Antibody Variants Against a RuvB Domain

The target is a Holliday junction DNA helicase RuvB C-terminal domain-containing protein from the Terrabacteria group: RGTPRIANRLLRRVRDFAQVRGEGGITLPLAVEALERLQVDRLGLDHIDHKLLLAIIEKFAGGPVGLETMAAVIGEEAQTIEEVYEPYLLQIGLLQRTPRGRVVTPAAYAHFEMEVPKR

The starting binder is an antibody Fv with heavy and light variable domains: VH: QVQLVQSGAEVKKPGSSVKVSCKASGFTSFGDRINWVRQAPGQGLEYLGIINLYFGVANYNEKFKGRVTITADKSTSTAYMELSSLRSEDTAVYYCARSNLLSFLGEGAFDVWGQGTMVTVSS VL: DVVMTQSPLSLPVTLGQPASISCRSSQSLLDSQGYNLLYWFQQRPGQSPRRLIYQASNRASGVPDRFSGSGSGTDFTLKISRVEAEDVGVYYCMQTLKPKRTFGQGTKLEIK

Structure prediction before any mutation:
Amino acid sequence: RGTPRIANRLLRRVRDFAQVRGEGGITLPLAVEALERLQVDRLGLDHIDHKLLLAIIEKFAGGPVGLETMAAVIGEEAQTIEEVYEPYLLQIGLLQRTPRGRVVTPAAYAHFEMEVPKR
Amino acid sequence: QVQLVQSGAEVKKPGSSVKVSCKASGFTSFGDRINWVRQAPGQGLEYLGIINLYFGVANYNEKFKGRVTITADKSTSTAYMELSSLRSEDTAVYYCARSNLLSFLGEGAFDVWGQGTMVTVSS
Amino acid sequence: DVVMTQSPLSLPVTLGQPASISCRSSQSLLDSQGYNLLYWFQQRPGQSPRRLIYQASNRASGVPDRFSGSGSGTDFTLKISRVEAEDVGVYYCMQTLKPKRTFGQGTKLEIK
Repeated sequence: RGTPRIANRLLRRVRDFAQVRGEGGITLPLAVEALERLQVDRLGLDHIDHKLLLAIIEKFAGGPVGLETMAAVIGEEAQTIEEVYEPYLLQIGLLQRTPRGRVVTPAAYAHFEMEVPKR
Repeated sequence: QVQLVQSGAEVKKPGSSVKVSCKASGFTSFGDRINWVRQAPGQGLEYLGIINLYFGVANYNEKFKGRVTITADKSTSTAYMELSSLRSEDTAVYYCARSNLLSFLGEGAFDVWGQGTMVTVSS
Repeated sequence: DVVMTQSPLSLPVTLGQPASISCRSSQSLLDSQGYNLLYWFQQRPGQSPRRLIYQASNRASGVPDRFSGSGSGTDFTLKISRVEAEDVGVYYCMQTLKPKRTFGQGTKLEIK
């Protein structure tokens, strides 16, 4: 389900937005504005999360794919992928690690409204 | 604001192909997807497929497998739908419609529609 | 395939009276987060479809308050509390639970 993890990620992002605007508190109108401006989806994924997952789907048929190859394809540093983005995707079950590399899950395909490809 | 503008009406002969374009403007998100839907005269809506504009990943309604090709040009924010081996029953208005998954409240699905492109297939 | 069945297919209504359109799916449209992936569209004569309701019950921006959606799982209803002349057109439900989107047959709303 991931609801508490999603809520924690969104709260952090909304708080960061509030601090940039010089406002100390979080209000419902500010929270709605923050969510619209931060361009996150229902699971709290941003455009980098989308770029990462969709690149695996398009370029590697859902995986498996190694960290260095992912980094090259999406134009991000491997350390950033591994430390900033991957932990959340693993936690909510959109990505898995296997001995041969990272694989997107059927839940990731469902989230993007795509069919799981045949082998 | 956010708009989808489609190419003009086409008249085609059976057996030929048609390529309809759908240019997106005002779109700023990697989550933007273009759905293709058609409507034969006096009939209901039928789904053809979808494409992600940034990555070019497409999925198709299996009914049209082998006849429909959906592509995208990221540099022009334009999606294309090509239907081959045209038959008279392919006469329809072809629509594109946006779905944007980077919408936390879920309000981005099928929220903007193109004006439609009439494709007439006549002997 | 998820089969979407609308009833009625033709709905003559007197101006100012309520209207109700049913949509039934062949399988539950609840996603893993508990949301119903069911949408309602209006197509006025000669126009493109226009989204009325997203995720079963949420009214889209710019849609009048007289439109409401309800239901869950397999049974959904679109209601118009007081039909106006501008409501003439065909109404479609659609599911997005499966990648192959499917539509209901359409309900033609006409003024008597």

All structures and binding effects here are computed, and none is measured in a laboratory. Numbering runs sequentially along each chain rather than by an antibody scheme. Binder residues are marked heavy or light, and all others belong to the target.

The site includes a target helix bearing His47, His50, Lys51, Leu54 and Glu58, met at the start by heavy Phe30, Tyr54, Phe55, Val57 and Leu102. Heavy Phe104 reaches the target loop from Gln39 to Arg42, and heavy Leu101 rests against target Phe112. Heavy Arg33 and light Arg101 form salt bridges with target Glu113. Each variant is made from, and compared with, the best design so far, called the incumbent.

1. Imagine a variant that differs from the incumbent only by heavy glycine 31 to alanine and heavy glycine 56 to lysine. How does its affinity compare? Predicted affinity is roughly unchanged. In CDR-H1, the alanine only grazes target His50, as the glycine does. In CDR-H2, a marginal contact with Glu58 gives way to a lysine with no steady partner, so a nearby opposite charge does not guarantee a salt bridge. Heavy Phe30 loses His47 and heavy Val57 loses Glu58, at no evident net cost. The incumbent stays.

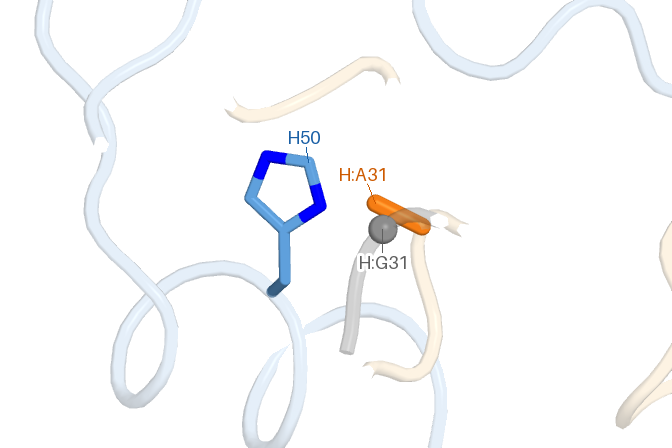
Heavy glycine 31 to alanine is shown beside target His50, with the old residue gray, the new one orange and the target blue. Each close-up shows one of several predicted models, with close polar atoms joined by dashes; the description keeps to bonds found in a majority of the models.

2. Do heavy phenylalanine 104 to glutamine and light proline 99 to asparagine disrupt association with the target? Yes, association is predicted to suffer. In the incumbent, the CDR-H3 phenylalanine lies against target Leu10, Leu35, Asp41 and Arg42, and the CDR-L3 proline against Glu113. The variant cannot be placed reliably, so its contacts are unknown. Losing aromatic surface or loop rigidity could each be responsible, and neither mutation is kept.

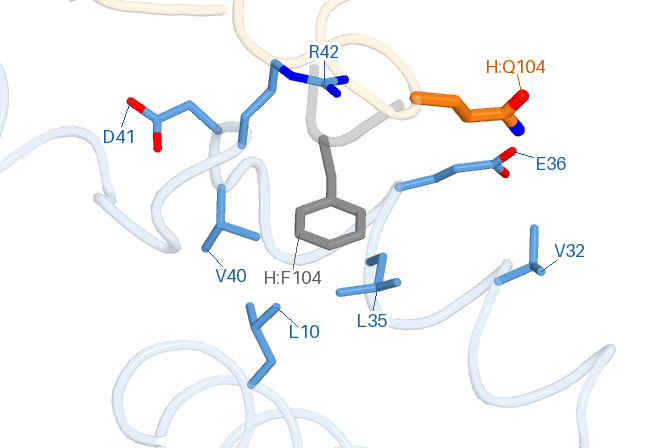
Heavy phenylalanine 104 to glutamine is laid onto the earlier design's pose, among target Leu10, Leu35, Val40, Asp41 and Arg42.

3. Does heavy arginine 33 to asparagine leave binding better or worse? Worse, by prediction. This CDR-H1 arginine forms a salt bridge with target Glu113 and a hydrogen bond to the backbone of Phe112. The variant has no dependable modelled arrangement, but a short, neutral amide probably cannot replace those interactions in this version of the interface. Arginine stays.

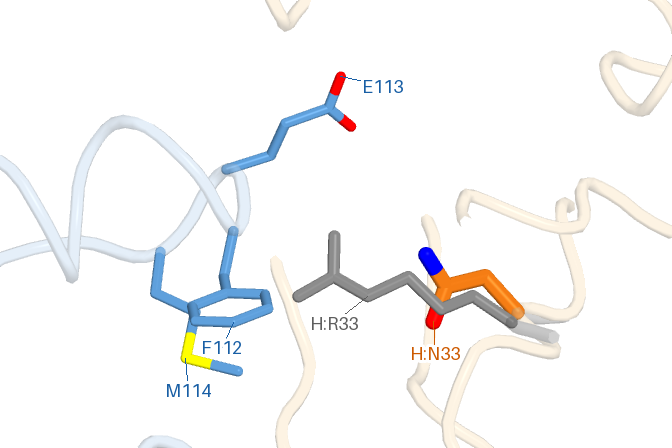
Heavy arginine 33 to asparagine is shown with target Phe112, Glu113 and Met114.

4. Do heavy leucine 102 to tyrosine and light arginine 101 to lysine improve recognition of the target? Yes, predicted recognition improves. The CDR-H3 leucine meets target Gln39, Asp46, His47 and His50, whereas the tyrosine keeps only Gln39. The CDR-L3 lysine preserves the salt bridge to Glu113. Heavy Phe30 takes up Asp46 and His50, and heavy Asn59 gains a hydrogen bond to the Glu115 backbone, though heavy Phe55 loses Ala55 and heavy Phe104 its backbone bond to Val40. The benefit may lie in this rearrangement, and neither mutation can be credited alone. Both carry forward.

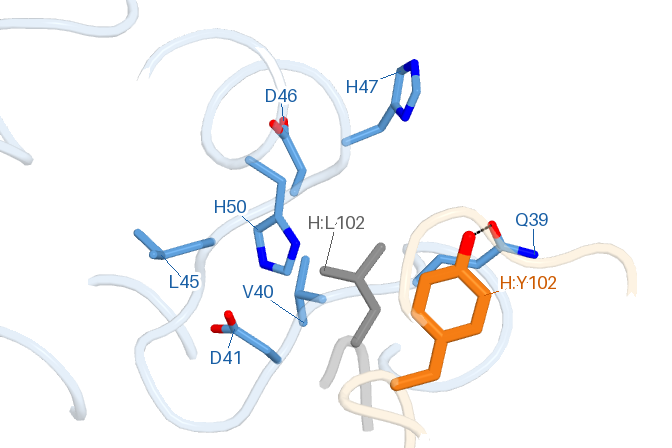
Heavy leucine 102 to tyrosine is shown with target Gln39, Asp46, His47 and His50.

5. Suppose the only mutation is light glutamine 33 to aspartate. How does affinity compare? It is computed to be comparable. The CDR-L1 glutamine skims target Arg1, Gly2, Ile6, Arg42 and Leu43, while the aspartate holds no lasting contact. Light Asp31 also loses a salt bridge with Arg42, and heavy Glu62 comes near the like-charged Glu115. These changes look unfavorable, so the contacts do not explain the tie. The incumbent stands.

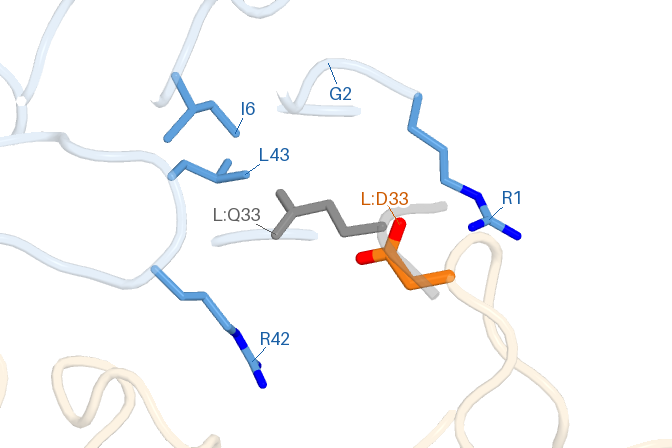
Light glutamine 33 to aspartate is shown near target Arg1, Ile6, Arg42 and Leu43.

6. Do heavy serine 103 to arginine and light aspartate 31 to asparagine disrupt association? Yes, the predicted disruption is severe. The CDR-H3 serine sits at the edge of target Arg42, with which the CDR-L1 aspartate forms a salt bridge. No trustworthy placement emerges for the variant. Adding a positive charge near Arg42 while removing a negative one is a plausible cause, and both mutations are dropped.

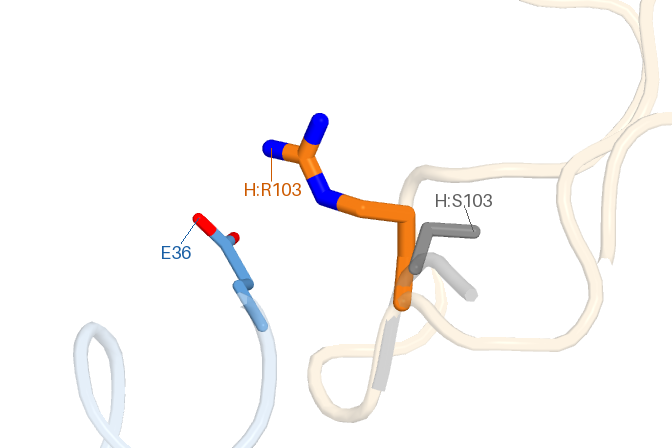
Heavy serine 103 to arginine is shown with target Glu36.

7. Is binding better or worse with heavy tyrosine 102 to threonine? It is predicted to be better. The tyrosine leans on target Gln39, while the threonine settles against the neighboring Val40. With no other mutation present, the gain belongs to this one, despite the loss of the hydrogen bond from heavy Asn59 to Glu115. A side chain smaller than an aromatic ring may fit this target loop more easily. Threonine carries forward.

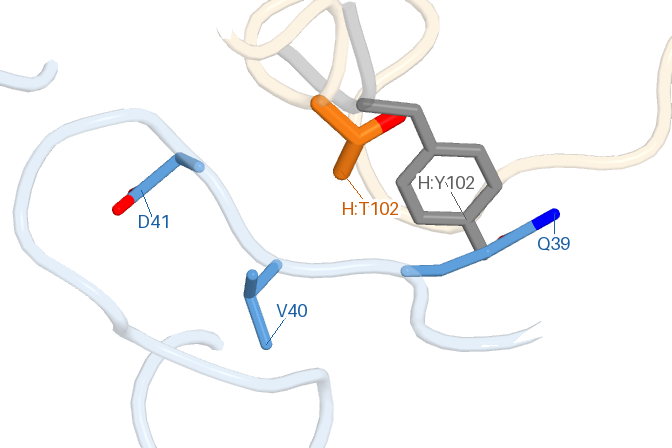
Heavy tyrosine 102 to threonine is shown beside target Gln39, Val40 and Asp41.

8. Do heavy phenylalanine 30 to methionine and heavy arginine 33 to lysine confer improved recognition? No, modelled recognition worsens. Both CDR-H1 replacements retain their predecessors' partners, the methionine along target Gln39, Asp46, His47 and His50, and the lysine at Phe112 and Glu113. The methionine even adds a backbone hydrogen bond to Gln39. However, heavy Leu101 loses His50, light Asp31 loses its salt bridge to Arg42, and heavy Thr102 trades Val40 for Asp41. The cost may come from these indirect changes or from the missing ring. Neither mutation is kept.

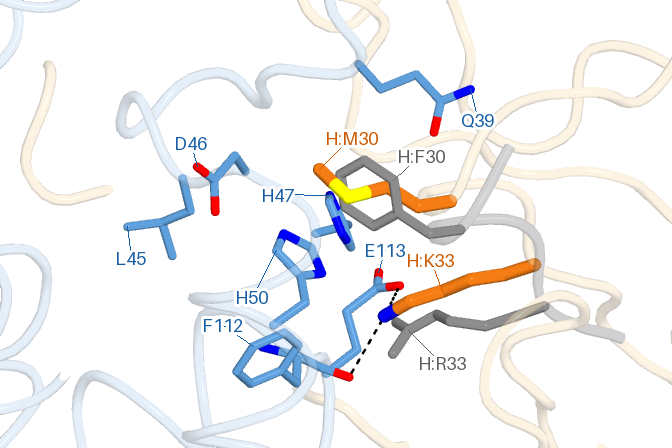
Heavy phenylalanine 30 to methionine and heavy arginine 33 to lysine are shown with target Gln39, His47, His50, Phe112 and Glu113.

9. Imagine combining heavy threonine 102 to leucine with light glutamine 33 to aspartate. How does affinity compare? Predicted affinity is higher. The leucine keeps the threonine's contact with target Val40 and extends to Asp41, and heavy Asn59 regains its bond to Glu115. Of the glutamine's faint contacts, the aspartate retains only Arg1. Since that mutation alone is neutral in variant 5, the leucine's longer reach is a plausible explanation, though the backgrounds differ. Both mutations enter the incumbent.

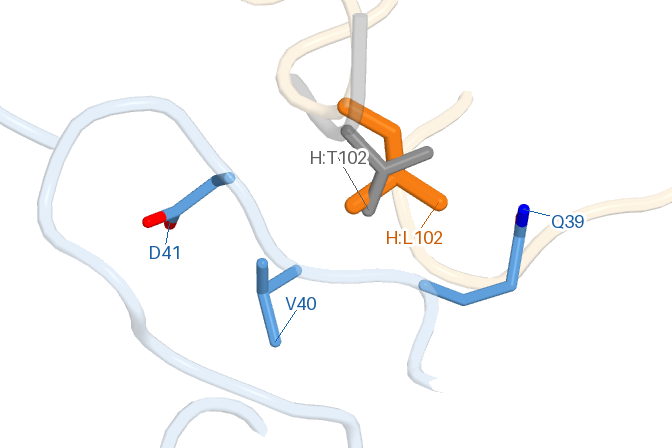
Heavy threonine 102 to leucine is shown beside target Gln39, Val40 and Asp41.

10. Does heavy isoleucine 50 to asparagine disrupt association? Yes, association is computed to weaken. The CDR-H2 isoleucine presses against target Glu113, which the asparagine scarcely reaches. Glutamate has a hydrocarbon stem beneath its charge, and a nonpolar neighbor may support it better than a small amide does. Isoleucine stays.

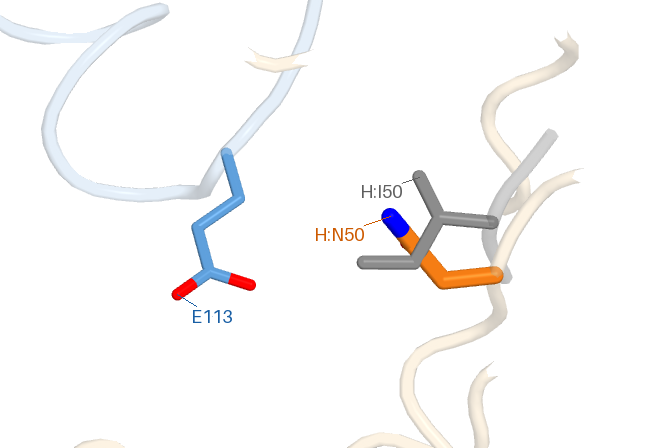
Heavy isoleucine 50 to asparagine is shown next to target Glu113.

11. Do heavy asparagine 59 to tyrosine and light lysine 101 to tyrosine leave binding better or worse? Far worse, according to the prediction. The CDR-H2 asparagine touches target Met114 and hydrogen-bonds to the Glu115 backbone, while the lysine pairs with Glu113. How the variant sits is uncertain. Tyrosine cannot supply the salt bridge, and the added rings may crowd this target loop. The incumbent is retained.

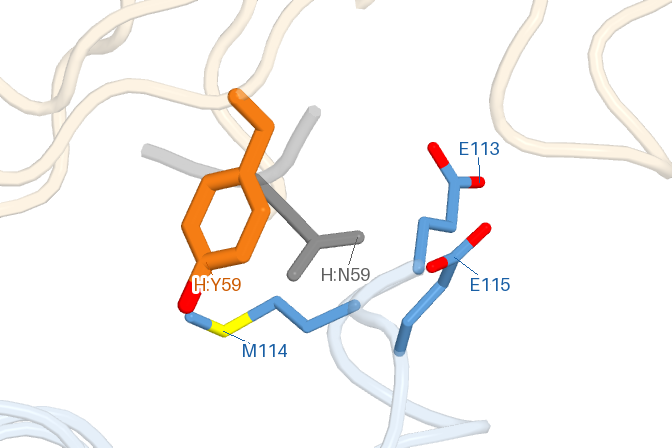
Heavy asparagine 59 to tyrosine is shown with target Glu113, Met114 and Glu115.

12. Do heavy phenylalanine 30 to tyrosine and heavy valine 57 to phenylalanine improve recognition? No, predicted recognition worsens sharply. The tyrosine keeps target Asp46, His47 and His50 and adds hydrogen bonds to the backbones of Gln39 and His47. In CDR-H2, the new phenylalanine keeps the valine's Glu58 and Met114 but loses Leu54. Extra bulk may fit poorly at either position, and new hydrogen bonds need not repay the cost of taking a hydroxyl out of water. Both mutations are dropped.

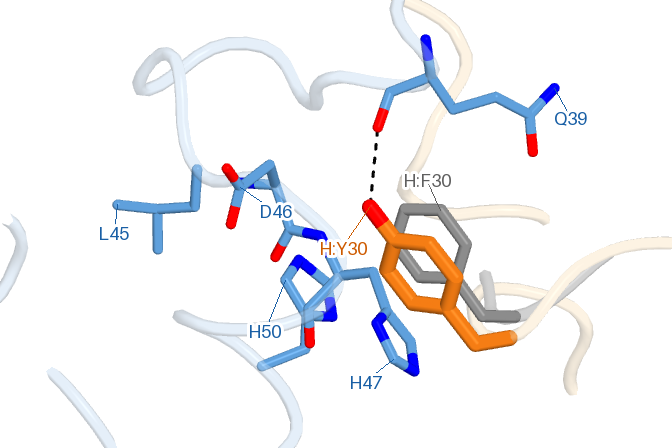
Heavy phenylalanine 30 to tyrosine is shown among target Gln39, Asp46, His47 and His50.

13. Consider heavy arginine 33 to tyrosine together with heavy phenylalanine 104 to tyrosine. How does affinity compare? It is expected to be higher. In this incumbent the arginine has no salt bridge and merely brushes target Phe112, while its replacement lightly touches His50, Leu54, Phe112 and Met114. Either ring at heavy 104 lies against Arg42. Heavy Asn52 gains Leu54, the framework's heavy Glu62 gains Lys118 and light Lys100 gains Glu115, while heavy Val57 loses Met114. A broader fit may explain the result, though the mutations' shares are unknown. Both carry forward.

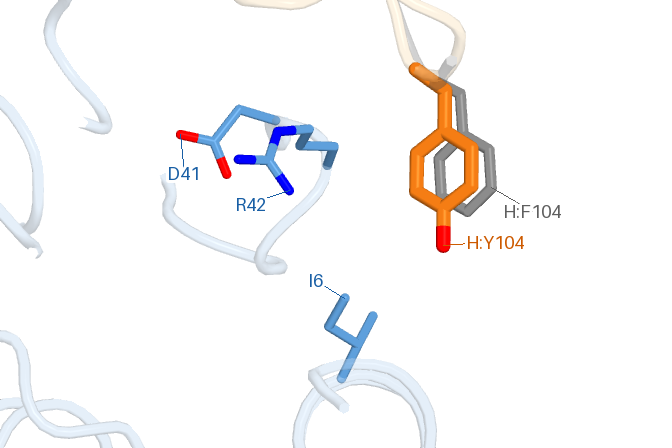
Heavy phenylalanine 104 to tyrosine is shown with target Ile6, Asp41 and Arg42.

14. Do heavy phenylalanine 30 to tryptophan and heavy tyrosine 33 to arginine disrupt association? Yes, modelled association is much weaker. The tryptophan meets the same target residues as the phenylalanine, and the arginine replaces the tyrosine's glancing contacts with a hydrogen bond to the Phe112 backbone. Elsewhere, contacts form with Gln39, Val40 and Met114, but heavy Asn52, Glu62 and Tyr104 lose target Leu54, Lys118 and Arg42, respectively. The larger ring, the returning arginine or both may unsettle the wider fit. The incumbent stays.

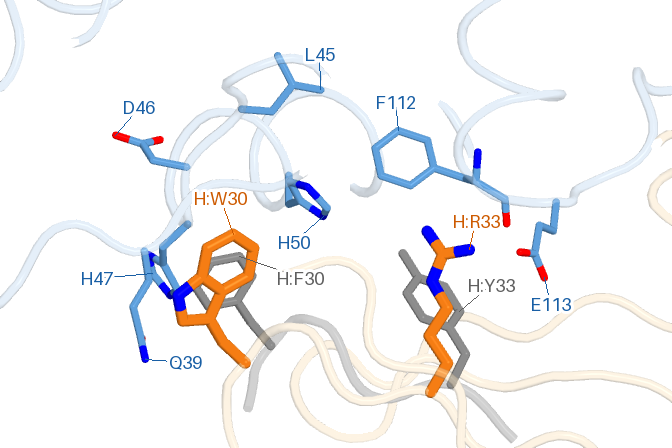
Heavy phenylalanine 30 to tryptophan and heavy tyrosine 33 to arginine are shown with target Gln39, His47, His50, Phe112 and Glu113.

15. Is binding better or worse after heavy tyrosine 33 to methionine and heavy valine 57 to isoleucine? It is predicted to be far worse. The methionine only skims target Phe112 and Glu113, giving up the tyrosine's reach toward His50, Leu54 and Met114. The isoleucine adds Met114 to the valine's Leu54 and Glu58, and heavy Leu101 gains His50. Yet the contacts that heavy Asn52, heavy Glu62 and light Lys100 acquire in variant 13 disappear, which may outweigh the additions. Neither mutation is kept.

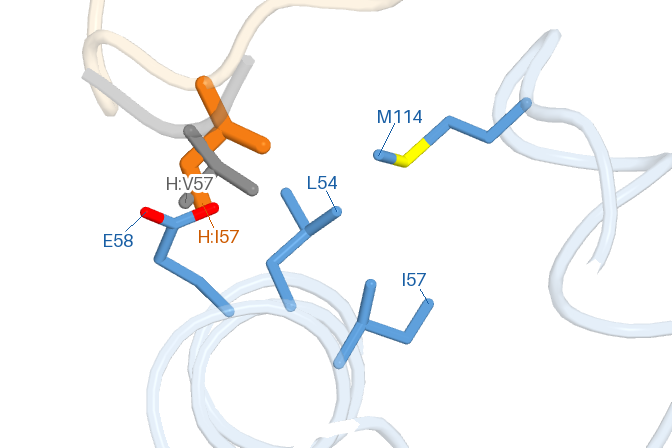
Heavy valine 57 to isoleucine is shown with target Leu54, Ile57, Glu58 and Met114.

16. Do heavy phenylalanine 30 to methionine and light proline 99 to leucine confer improved recognition? No, computed recognition falls steeply. The methionine leaves the phenylalanine's place at target Gln39, Asp46, His47 and His50 for Lys51, while the leucine keeps the proline's contacts from Glu113 to Glu115. The binder shifts on the target, and heavy Phe55 loses His47 and His50 as other contacts form at Ala55, Phe112 and Glu113. The aromatic ring, the rigid proline or both may help hold the incumbent's orientation. Both mutations are dropped.

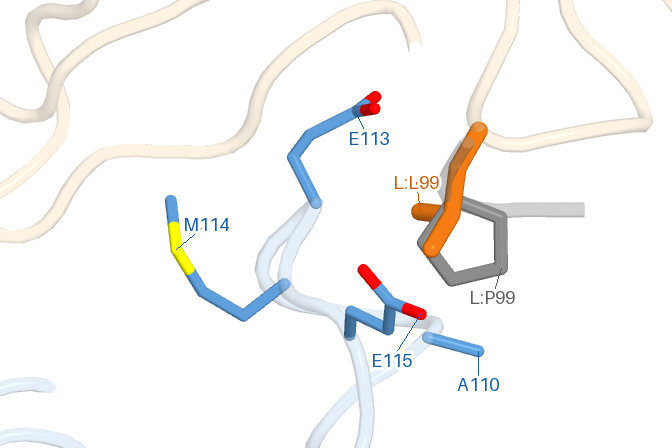
Light proline 99 to leucine is shown with target Ala110, Glu113, Met114 and Glu115.

17. Imagine a variant with heavy tyrosine 33 to asparagine and heavy tyrosine 54 to phenylalanine. How does its affinity compare? Predicted affinity is about the same. The asparagine, like the tyrosine it replaces, makes only faint contacts, here with target Phe112 and Glu113. The CDR-H2 phenylalanine still rests on His47 but cannot keep the hydrogen bond to it. Light Lys101 loses its bond to the Glu113 backbone, while heavy Leu101 gains His50 and heavy Tyr104 gains Leu35, perhaps in compensation. Set beside variant 3, this suggests that the effect of asparagine at heavy 33 depends on its surroundings. The incumbent stands.

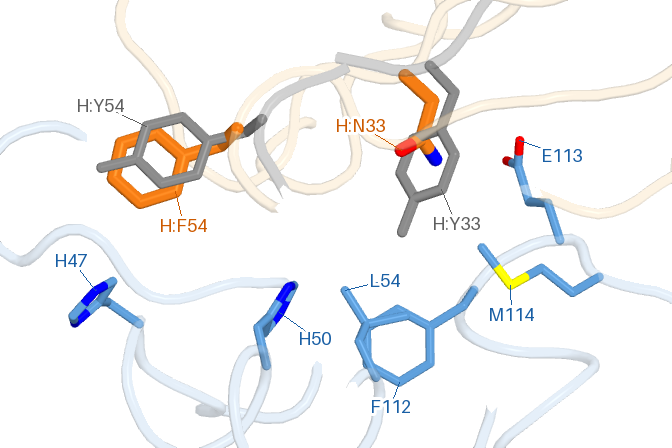
Heavy tyrosine 33 to asparagine and heavy tyrosine 54 to phenylalanine are shown with target His47, His50, Leu54, Phe112 and Glu113.

The best design overall is variant 13: VH: QVQLVQSGAEVKKPGSSVKVSCKASGFTSFGDYINWVRQAPGQGLEYLGIINLYFGVANYNEKFKGRVTITADKSTSTAYMELSSLRSEDTAVYYCARSNLLSYLGEGAFDVWGQGTMVTVSS VL: DVVMTQSPLSLPVTLGQPASISCRSSQSLLDSDGYNLLYWFQQRPGQSPRRLIYQASNRASGVPDRFSGSGSGTDFTLKISRVEAEDVGVYYCMQTLKPKKTFGQGTKLEIK

It differs from the start by heavy Tyr33, heavy Tyr104, light Asp33 and light Lys101. It is predicted to bind far better than the start, and its interface is modelled with confidence.

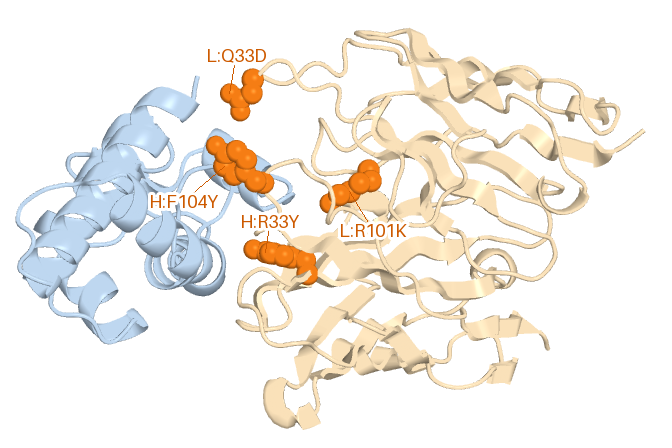
The whole final complex is shown with the target pale blue, the binder pale orange and the side chains that differ from the start as orange spheres.

Along the target helix, the predictions favor aromatic and compact nonpolar side chains: heavy Phe30 and Phe55 at target His47 and His50, a ring at heavy 54, and heavy Val57 at target Leu54 and Glu58. Every variant replacing heavy Phe30 or Val57 fares worse, although each carries a second mutation.

At the target loop from Gln39 to Arg42, they favor leucine at heavy 102, an aromatic ring at heavy 104 and an acidic partner for Arg42, which light Asp33 supplies in the final design. From target Phe112 to Glu115, they favor nonpolar heavy Leu101 and Ile50, a backbone hydrogen bond from heavy Asn59, proline at light 99 and a positive charge at light 101. Tyrosine serves at heavy 33, though preferences there depend on context.

The predictions argue against added positive charge near target Arg42, a small polar residue at heavy 50, and bulkier rings at heavy 30, 57 or 59, with only the heavy 50 case tested in isolation. They also disfavor gaining a local hydrogen bond at the expense of the wider fit.